Tuning an antibody against a bacterial monooxygenase

Our target is a bacterial antibiotic biosynthesis monooxygenase, with this sequence: MSLKVLIKRKVPPAMRDEIMNLIKELRSRATVQTGYITGETLQRLDEPDEFLVISSWQNLDDWNKWMNSAIRTEIRQRIEILAGAKESYEVYYHPGPASATLSGFKGWEGG

Here is the starting antibody Fv, numbered sequentially along its heavy and light chains: VH: QVQLQQWGAGLLKPSETLSLTCGVYGESVSDHFWSWVRQPPGKRLEWIGEILSEGVPYYHPSLKSRVTISLDMSKNQFSLNLTSVTAADTAVYFCARLLLPSSDGSPPWGQGTLVTVSS VL: DIQMTQSPSFVSASVGDRVTITCRASQGNAKYLAWYQQKPGKAPKLVIYANDKLASGVPSRFSGSGSGTEFTLTISSLQPEDFATYYCQHYSGTISFGQGTKLEIK

A model of the two together, with the target as the first chain:
């Protein structure tokens, strides 16, 4: 079951270059993770210090491995220090039949 | 308890390359940013740079042209090379984890290595 | 680069005294400051991180405060083991240290 992950970050102008470099590093490492599909970075029109990353992942297990990885944690902590704010995120999946009546499906299975 | 032990040659002639290695005990070297810091005699600490796993290292701009920090995951070690040394590079060199404590407490520092560049 | 300037360079004080050490950043965008204690021939030891958080195993007589360009380390009642050199450390994409404050008896 593929996912969309929406990550919001404050990127103040004073530290923007430094924070954006870390966000690029974070994305570069994410793109080589098992289950990564795609990603994009957007800037909020009416709050230009707020950035949104939208990424797609093959399944929840692969996202959770990346989310909880030591490498992601180290880079995230540096971003949060420079930004003075914590990231927030939400995870979405494509709506299927209500209450999922199809047993045996757990999203994408390689093999 | 994370511990760092460091080694390398401590006496160099001008123009040689300084080479130091830091062994990491108690954690994977790939899990954190690891830094090199130096302290010239009687002067302040100077941050040299840092590396996270197999990523691109970050270096202090004043040293960037001469510094290489690299990491060896198979040996659980990271290293410092500083080329073209002069007397101004004489210092005690430390490997360290900086900024944030680990779950085990204070971030670790190596024991320090005095590197002397003869005149 | 952000330059960190500590004051005073030296403090002469007695056991039981209250001591305050100041660290100033050259720019007001400093988001992170740490304080280290260093004794002769030893590696620095973290005392305060993230401006005001006490490092593990450090006595509660140590406290940090400040934001922006000015940060302080306070030792509320000096003990014999507190005589050392103290350095502030700032992070802003690169890491920089203050020049140090030597805390001596008397």
């Amino acid at each position: 079951m593929s996912l969309k992950v929406l990550i919001k970050r404050k990127v103040p102008p004073a530290m923007r270059d430094e924070i954006m470099n870390l966000i690029k590093e974070l994305r570069s490492r994410a793109t080589v993770q098992t289950g990564y599909i795609t990603g994009e970075t957007l800037q909020r029109l009416d709050e230009p210090d707020e950035f949104l990353v939208i990424s797609s992942w093959q399944n929840l297990d692969d996202w959770n491995k990346w989310m909880n990885s030591a490498i992601r944690t180290e880079i995230r902590q540096r971003i949060e220090i420079l930004a003075g704010a914590k990231e927030s995120y939400e995870v979405y999946y494509h709506p299927g039949p209500a209450s999922a009546t199809l047993s045996g499906f757990k999203g994408w299975e390689g093999g | 308890q994370v511990q760092l032990q460091q080694w390398g040659a401590g006496l160099l002639k001008p123009s040689e390359t300084l080479s130091l290695t830091c062994g990491v005990y108690g954690e994977s070297v790939s899990d954190h940013f690891w830094s090199w810091v130096r302290q010239p005699p009687g002067k302040r600490l100077e941050w040299i740079g840092e590396i996270l796993s197999e990523g691109v290292p970050y270096y202090h701009p004043s040293l960037k042209s001469r510094v290489t920090i690299s990491l060896d995951m198979s040996k659980n070690q990271f290293s410092l090379n500083l080329t073209s040394v002069t007397a101004a590079d004489t210092a005690v060199y430390f490997c360290a984890r900086l900024l944030l404590p680990s779950s085990d407490g204070s971030p670790p520092w190596g024991q320090g290595t005095l590197v002397t560049v003869s005149s | 680069d952000i330059q960190m300037t500590q004051s005073p360079s030296f403090v002469s004080a007695s056991v039981g005294d209250r001591v305050t050490i100041t660290c100033r950043a050259s720019q007001g965008n400093a988001k992170y400051l740490a304080w280290y204690q260093q004794k002769p021939g030893k590696a620095p030891k973290l005392v305060i991180y993230a401006n005001d958080k006490l490092a593990s195993g450090v006595p509660s007589r140590f406290s940090g405060s400040g934001s922006g360009t000015e940060f302080t380390l306070t030792i509320s009642s000096l003990q014999p083991e507190d005589f050392a050199t103290y350095y502030c450390q700032h992070y802003s994409g690169t890491i920089s240290f203050g020049q140090g404050t030597k805390l001596e008896i008397k």

Every structure and binding outcome we discuss comes from computation, and none from experiment.

We begin with heavy F33M, E50R and S53G, and this variant is predicted to stick to the target far worse than the parent sequence. In the parent, heavy F33 in CDR-H1 lies against target E74 and R78. In CDR-H2, heavy E50 forms a salt bridge with target R78, and heavy S53 touches target I71. The variant cannot be placed reliably. Facing an arginine with another arginine is the obvious suspect, though any of the substitutions could contribute.

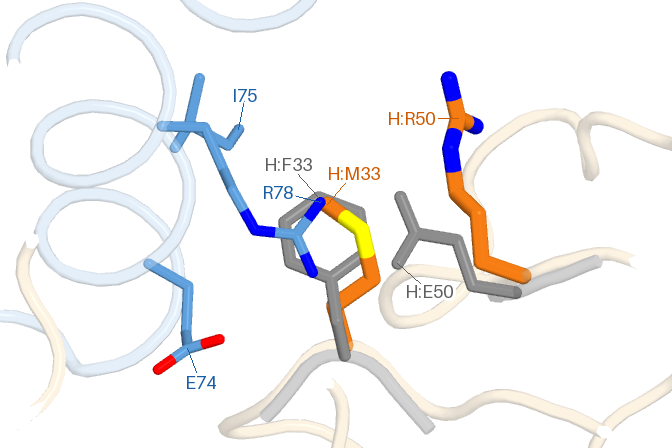
Heavy F33M and E50R are overlaid on the parent pose near target E74, I75 and R78, with old side chains gray, new ones orange and target residues blue. The close-ups each come from a single predicted structure, whose polar contacts are dashed; only those that persist from model to model count as bonds in the text.

For heavy L99V with light S92E and G93Y, the computed binding call is a large loss. Heavy L99 in CDR-H3 normally rests on target R78. In CDR-L3, light S92 meets target M15, and light G93 grazes target E18 and L82. Again no trustworthy pose emerges, so we can only guess that added bulk, or an acid near target E18, fits poorly.

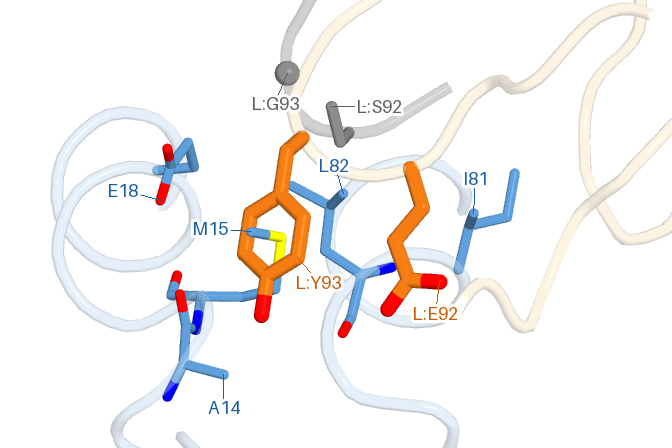
Light G93Y and S92E are overlaid on the parent pose near target A14, M15, E18, I81 and L82.

Light Y91L with S92G is likely a major setback. The tyrosine spans target R78, I81 and L82, whereas leucine holds only I81. The glycine gives up target M15, and the antibody shifts. This patch seems to suit a broad ring.

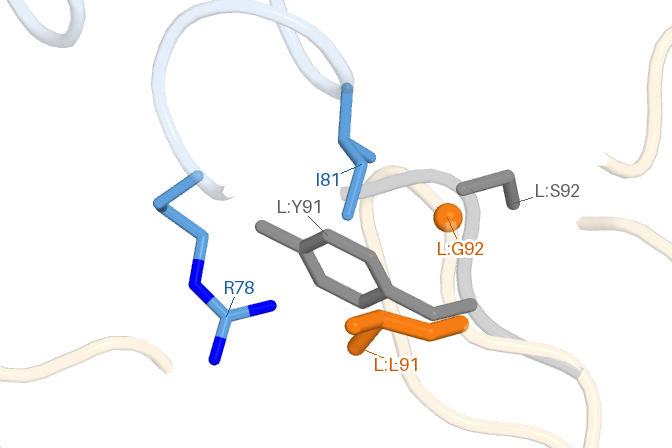
Light Y91L and S92G appear beside target R78 and I81, with the parent overlaid on the new pose.

The antibody bearing heavy G55R and P101L is expected to bind better than the parent. In CDR-H2, the glycine hardly reaches the target, while arginine lies along target N21, K24 and E25 and forms a salt bridge with E25. In CDR-H3, leucine finds target Q77, where proline had no lasting contact. The pose shifts as well. Both substitutions plausibly fill unused space, and we cannot divide the credit. This becomes our parent sequence.

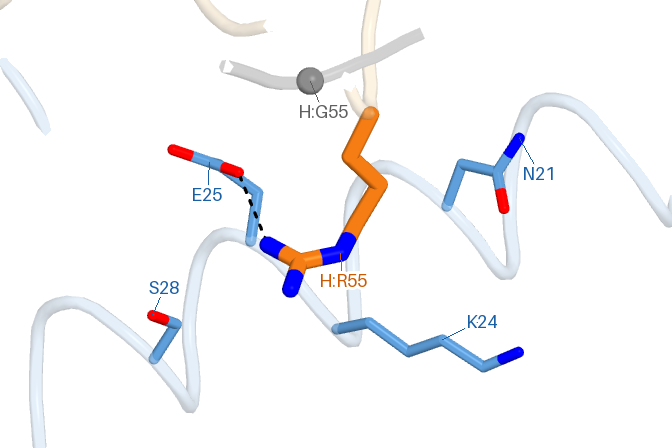
Heavy G55R appears beside target N21, K24, E25 and S28, with the previous parent overlaid on the new pose.

The prediction for heavy H32R with Y58F is essentially no change. In CDR-H1, the histidine's hydrogen bond to target E74 becomes an arginine salt bridge. In CDR-H2, phenylalanine keeps the tyrosine's contact with target E18 and adds L22 and L82. These attractive contacts bring no clear benefit, so we keep the parent.

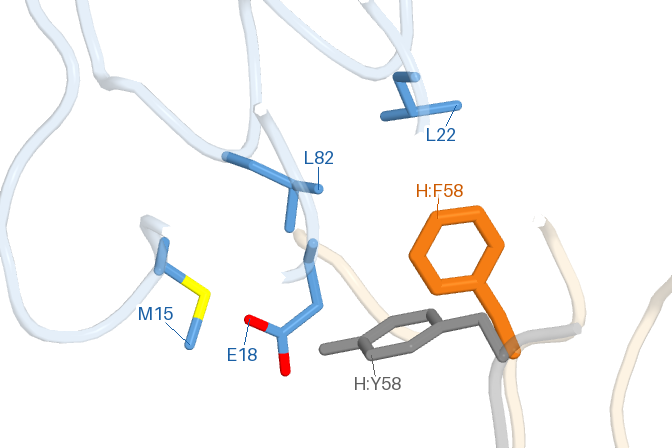
Heavy Y58F is shown with target M15, E18, L22 and L82.

Heavy S30A and F33Y with light Y32L are likely a severe setback. Heavy position 30 still bonds to target R29 through its backbone, and light position 32 still touches target I81. But heavy F33 now reaches target L22 and I75 in the parent, and tyrosine loses both, perhaps because its hydroxyl suits that greasy spot poorly. Heavy R55 also stops packing against the target.

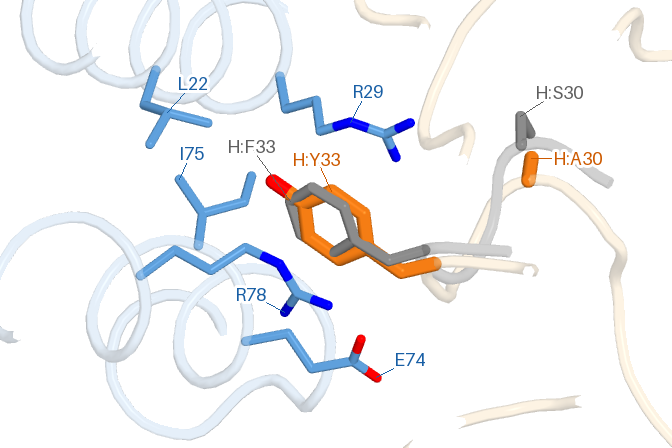
Heavy F33Y and S30A are shown with target L22, R29, E74, I75 and R78.

With heavy H32R and V56S, the antibody is predicted to hold the target less well. The salt bridge to target E74 appears again. In CDR-H2, however, valine covers target N21, L22 and E25, and serine only brushes N21 and E25. Neighboring heavy R55 loses its packing too. Since H32R was tolerated earlier, the smaller serine is the likelier cause.

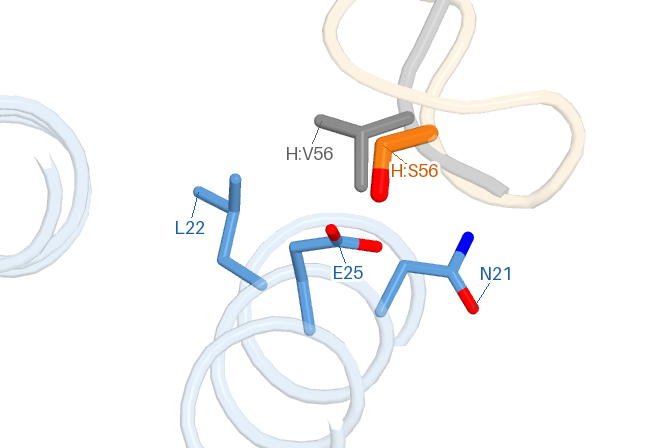
Heavy V56S is shown with target N21, L22 and E25.

For heavy F33W and Y58Q with light G93I, the modelled result is a loss. Tryptophan gives up target I75 and the backbone hydrogen bond to target E74. Glutamine loses the tyrosine's contact with target E18, and isoleucine remains as marginal as the glycine it replaces. Extra size seems to buy little here.

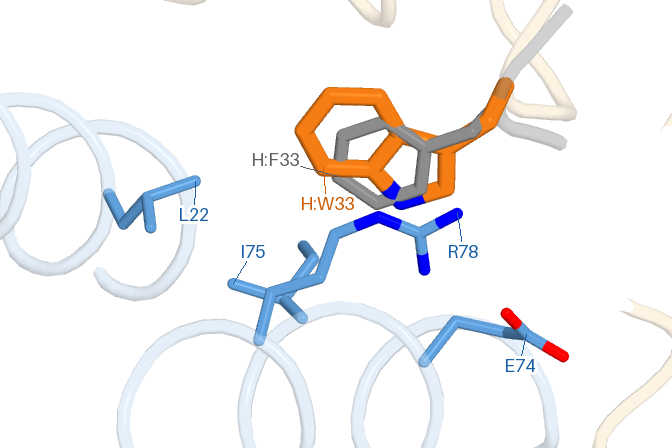
Heavy F33W is shown with target L22, E74, I75 and R78.

Heavy H32R, V56T and P57T together are likely an improvement. Arginine pairs with target E74, and threonine 56 trades the valine's packing for a hydrogen bond to target E25. Heavy position 57 makes no lasting contact before or after. Elsewhere, heavy Y58 gains a hydrogen bond to target N21, and heavy L100 and L101 reach target I81 and E80, respectively. Threonine may work by keeping valine's branched shape while adding a hydroxyl, but nothing isolates it. We carry all three substitutions forward as the new parent.

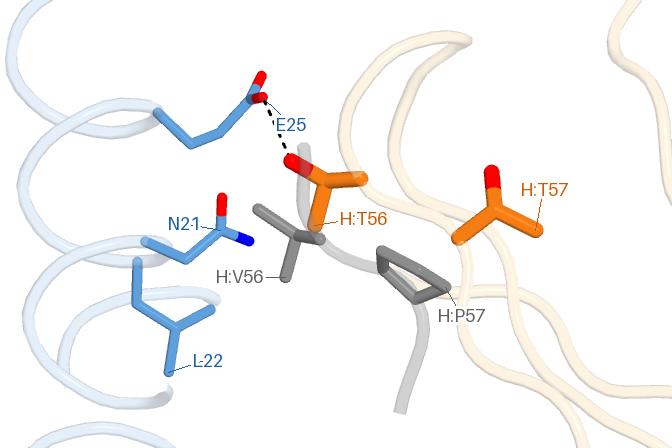
Heavy V56T and P57T are shown with target N21, L22 and E25.

The variant with heavy T56S and light G93P should bind about as well as this parent. Serine preserves the hydrogen bond to target E25, and proline settles on target E18 and L82, which glycine only grazed. Meanwhile heavy L99 takes over target R78 and I81 from heavy L100, and heavy S102 loses its hydrogen bond to target Q77. The gains and losses may simply cancel.

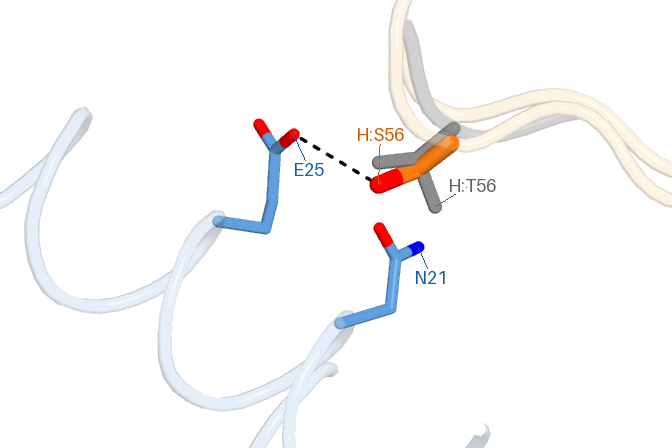
Heavy T56S is shown with target N21 and E25.

For heavy T56S and S102T with light G93P, the computed call is no change. Serine 56 and the proline make much the same contacts as before, and threonine 102 in CDR-H3 bonds to target Q77 just as the parent's serine does. Only S102T separates this variant from the previous one, so either small hydroxyl side chain appears acceptable there.

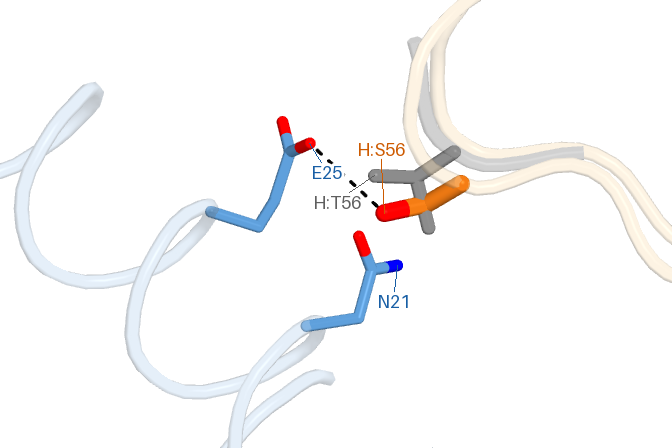
Target N21 and E25 are drawn beside heavy T56S.

Heavy D31E and T56S with light Y91L are likely a setback. Heavy position 31 stays on the fringe, and serine keeps its bond to target E25. Light L91 once more holds target I81 while losing R78 and L82. That repeated pattern points toward the missing tyrosine ring.

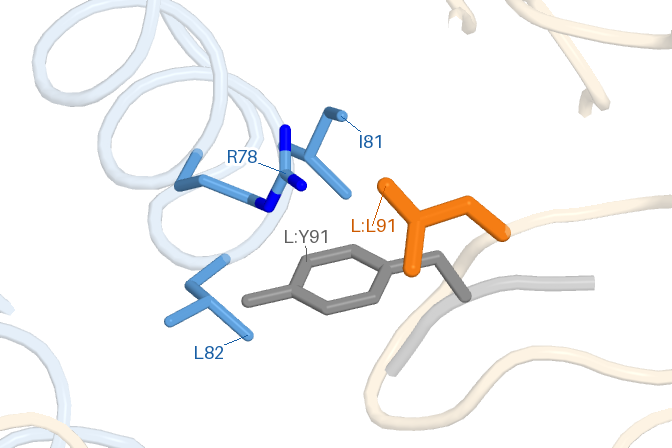
Light Y91L is shown with target R78, I81 and L82.

The antibody bearing heavy R32M, F33R and T56H is predicted to bind far more weakly, and it has no dependable pose. Methionine cannot replace the salt bridge to target E74, arginine puts positive charge where phenylalanine met target R78, and histidine is bulkier than the threonine that bonded to target E25. Any of these could be responsible.

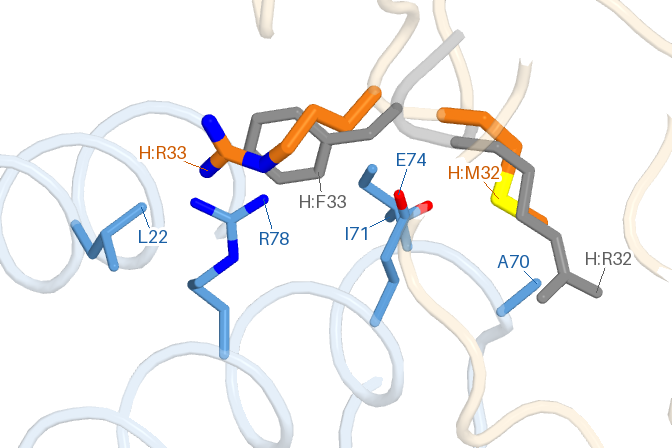
Heavy F33R and R32M are overlaid on the parent pose near target L22, A70, I71, E74 and R78.

For heavy T56S, Y58F and L100P, the predicted result is a loss. Serine retains target E25, while phenylalanine exchanges the hydrogen bond to target N21 for contact with E18 and L22. Proline lets go of target R78 and I81, and its neighbors heavy L101 and S102 lose contacts with target E80 and Q77. A looser CDR-H3 may be part of the cost.

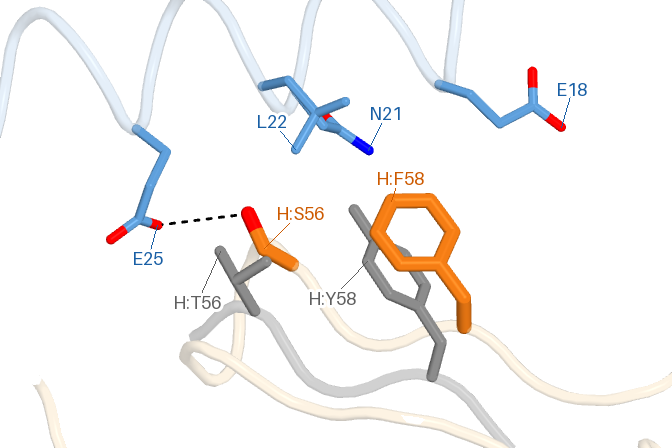
Heavy T56S and Y58F are shown with target E18, N21, L22 and E25.

Heavy E50W with L101E is likely a large step backward. Tryptophan touches target L22 but removes the salt bridge to target R78. Glutamate 101 bonds to target Q77, yet abandons the leucine's packing on Q77, E80 and I81. Losing a charge pair while bringing an acid near target E80 could hurt on both fronts.

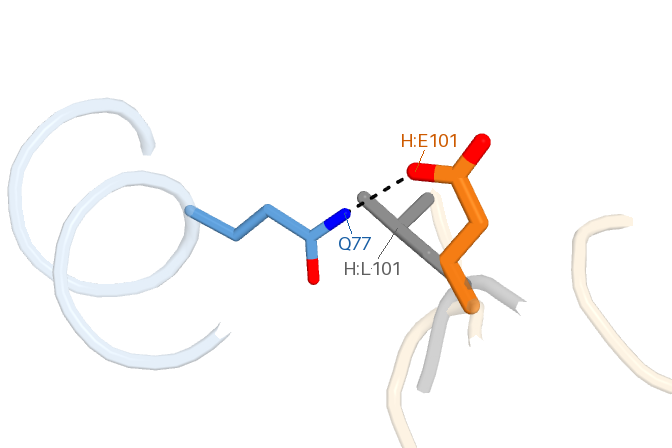
Heavy L101E appears beside target Q77, with the parent overlaid on the new pose.

With heavy T56A, Y58F and L100F, the antibody is expected to bind about as well as the parent. Yet the hydrogen bonds from positions 56 and 58 to target E25 and N21 disappear, and phenylalanine 100 loses the leucine's hold on target R78 and I81. New packing may compensate: heavy F58 meets target E18 and L22, heavy L52 meets R29, and heavy R55 meets K24 and E25. Evidently neither hydrogen bond is indispensable in these models.

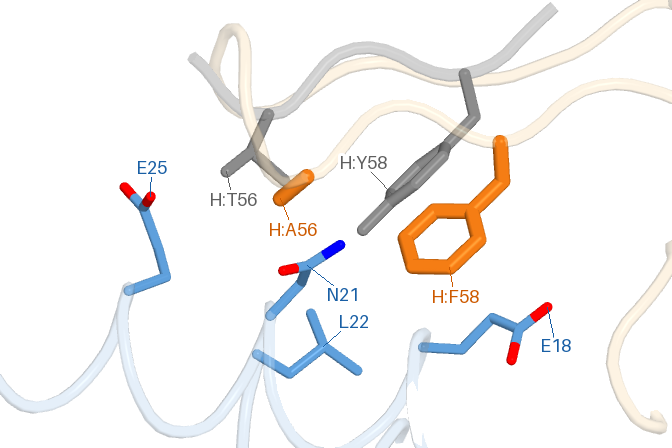
Heavy Y58F and T56A are shown with target E18, N21, L22 and E25.

The computed call for heavy T56S with Y58F is a loss. Serine keeps its bond to target E25, and phenylalanine trades target N21 for E18, L22 and L82. Heavy L100 and L101 slip off target I81 and E80. This pair loses ground even without L100P, so we cannot pin that earlier loss on proline. The contacts do not explain why the T56A variant fares better.

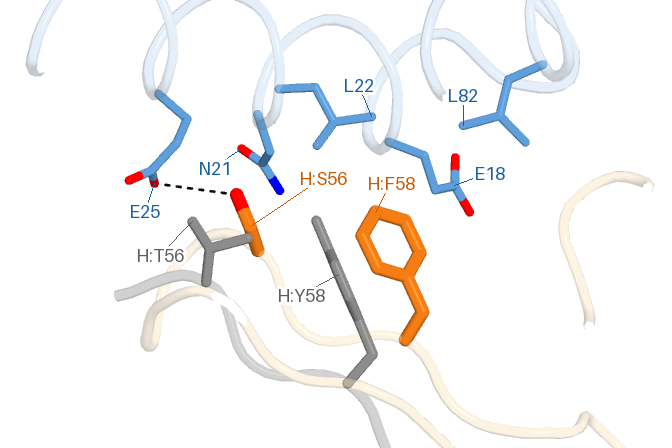
Heavy Y58F and T56S are shown with target E18, N21, L22, E25 and L82.

Our best predicted binder therefore carries heavy H32R, G55R, V56T, P57T and P101L, with the light chain unchanged: VH: QVQLQQWGAGLLKPSETLSLTCGVYGESVSDRFWSWVRQPPGKRLEWIGEILSERTTYYHPSLKSRVTISLDMSKNQFSLNLTSVTAADTAVYFCARLLLLSSDGSPPWGQGTLVTVSS VL: DIQMTQSPSFVSASVGDRVTITCRASQGNAKYLAWYQQKPGKAPKLVIYANDKLASGVPSRFSGSGSGTEFTLTISSLQPEDFATYYCQHYSGTISFGQGTKLEIK

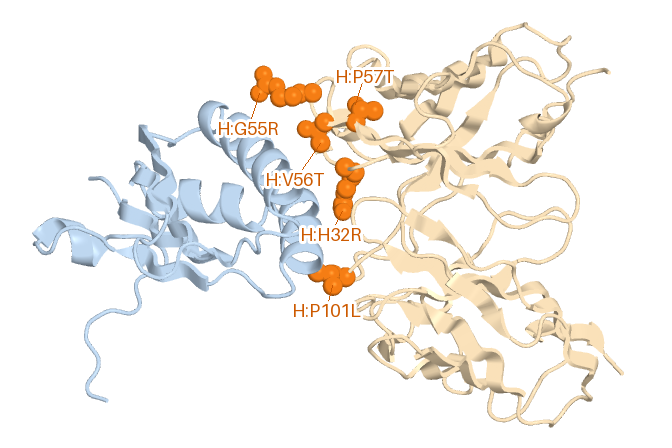
The whole final complex shows the target in pale blue, the antibody in pale orange and the substituted side chains as orange spheres.

So what does this target want? The predictions favor complementary charges on its helical face, with an acid at heavy 50 for target R78 and an arginine at heavy 32 for target E74, although H32R does not help in every setting. They favor phenylalanine at heavy 33 against target E74 and R78, and tyrosine at light 91 across target R78, I81 and L82. Light Y32 and leucines at heavy 100 and 101 complete the cover over target I81.

On the other side of the site, heavy L52 lies on target E25, I71 and I75, and its backbone and that of heavy S30 bond to target R29. Hydroxyls at heavy 53, 56, 58 and 102 serve target E25, N21 and Q77, with some room for exchange. Heavy R55 arrives with a predicted gain, but its contacts do not persist in the final model.

The predictions argue against replacing heavy F33, heavy E50 or light Y91, since every variant that does so loses ground, though always alongside other substitutions. They also discourage putting positive charge against target R78 or negative charge beside target E80.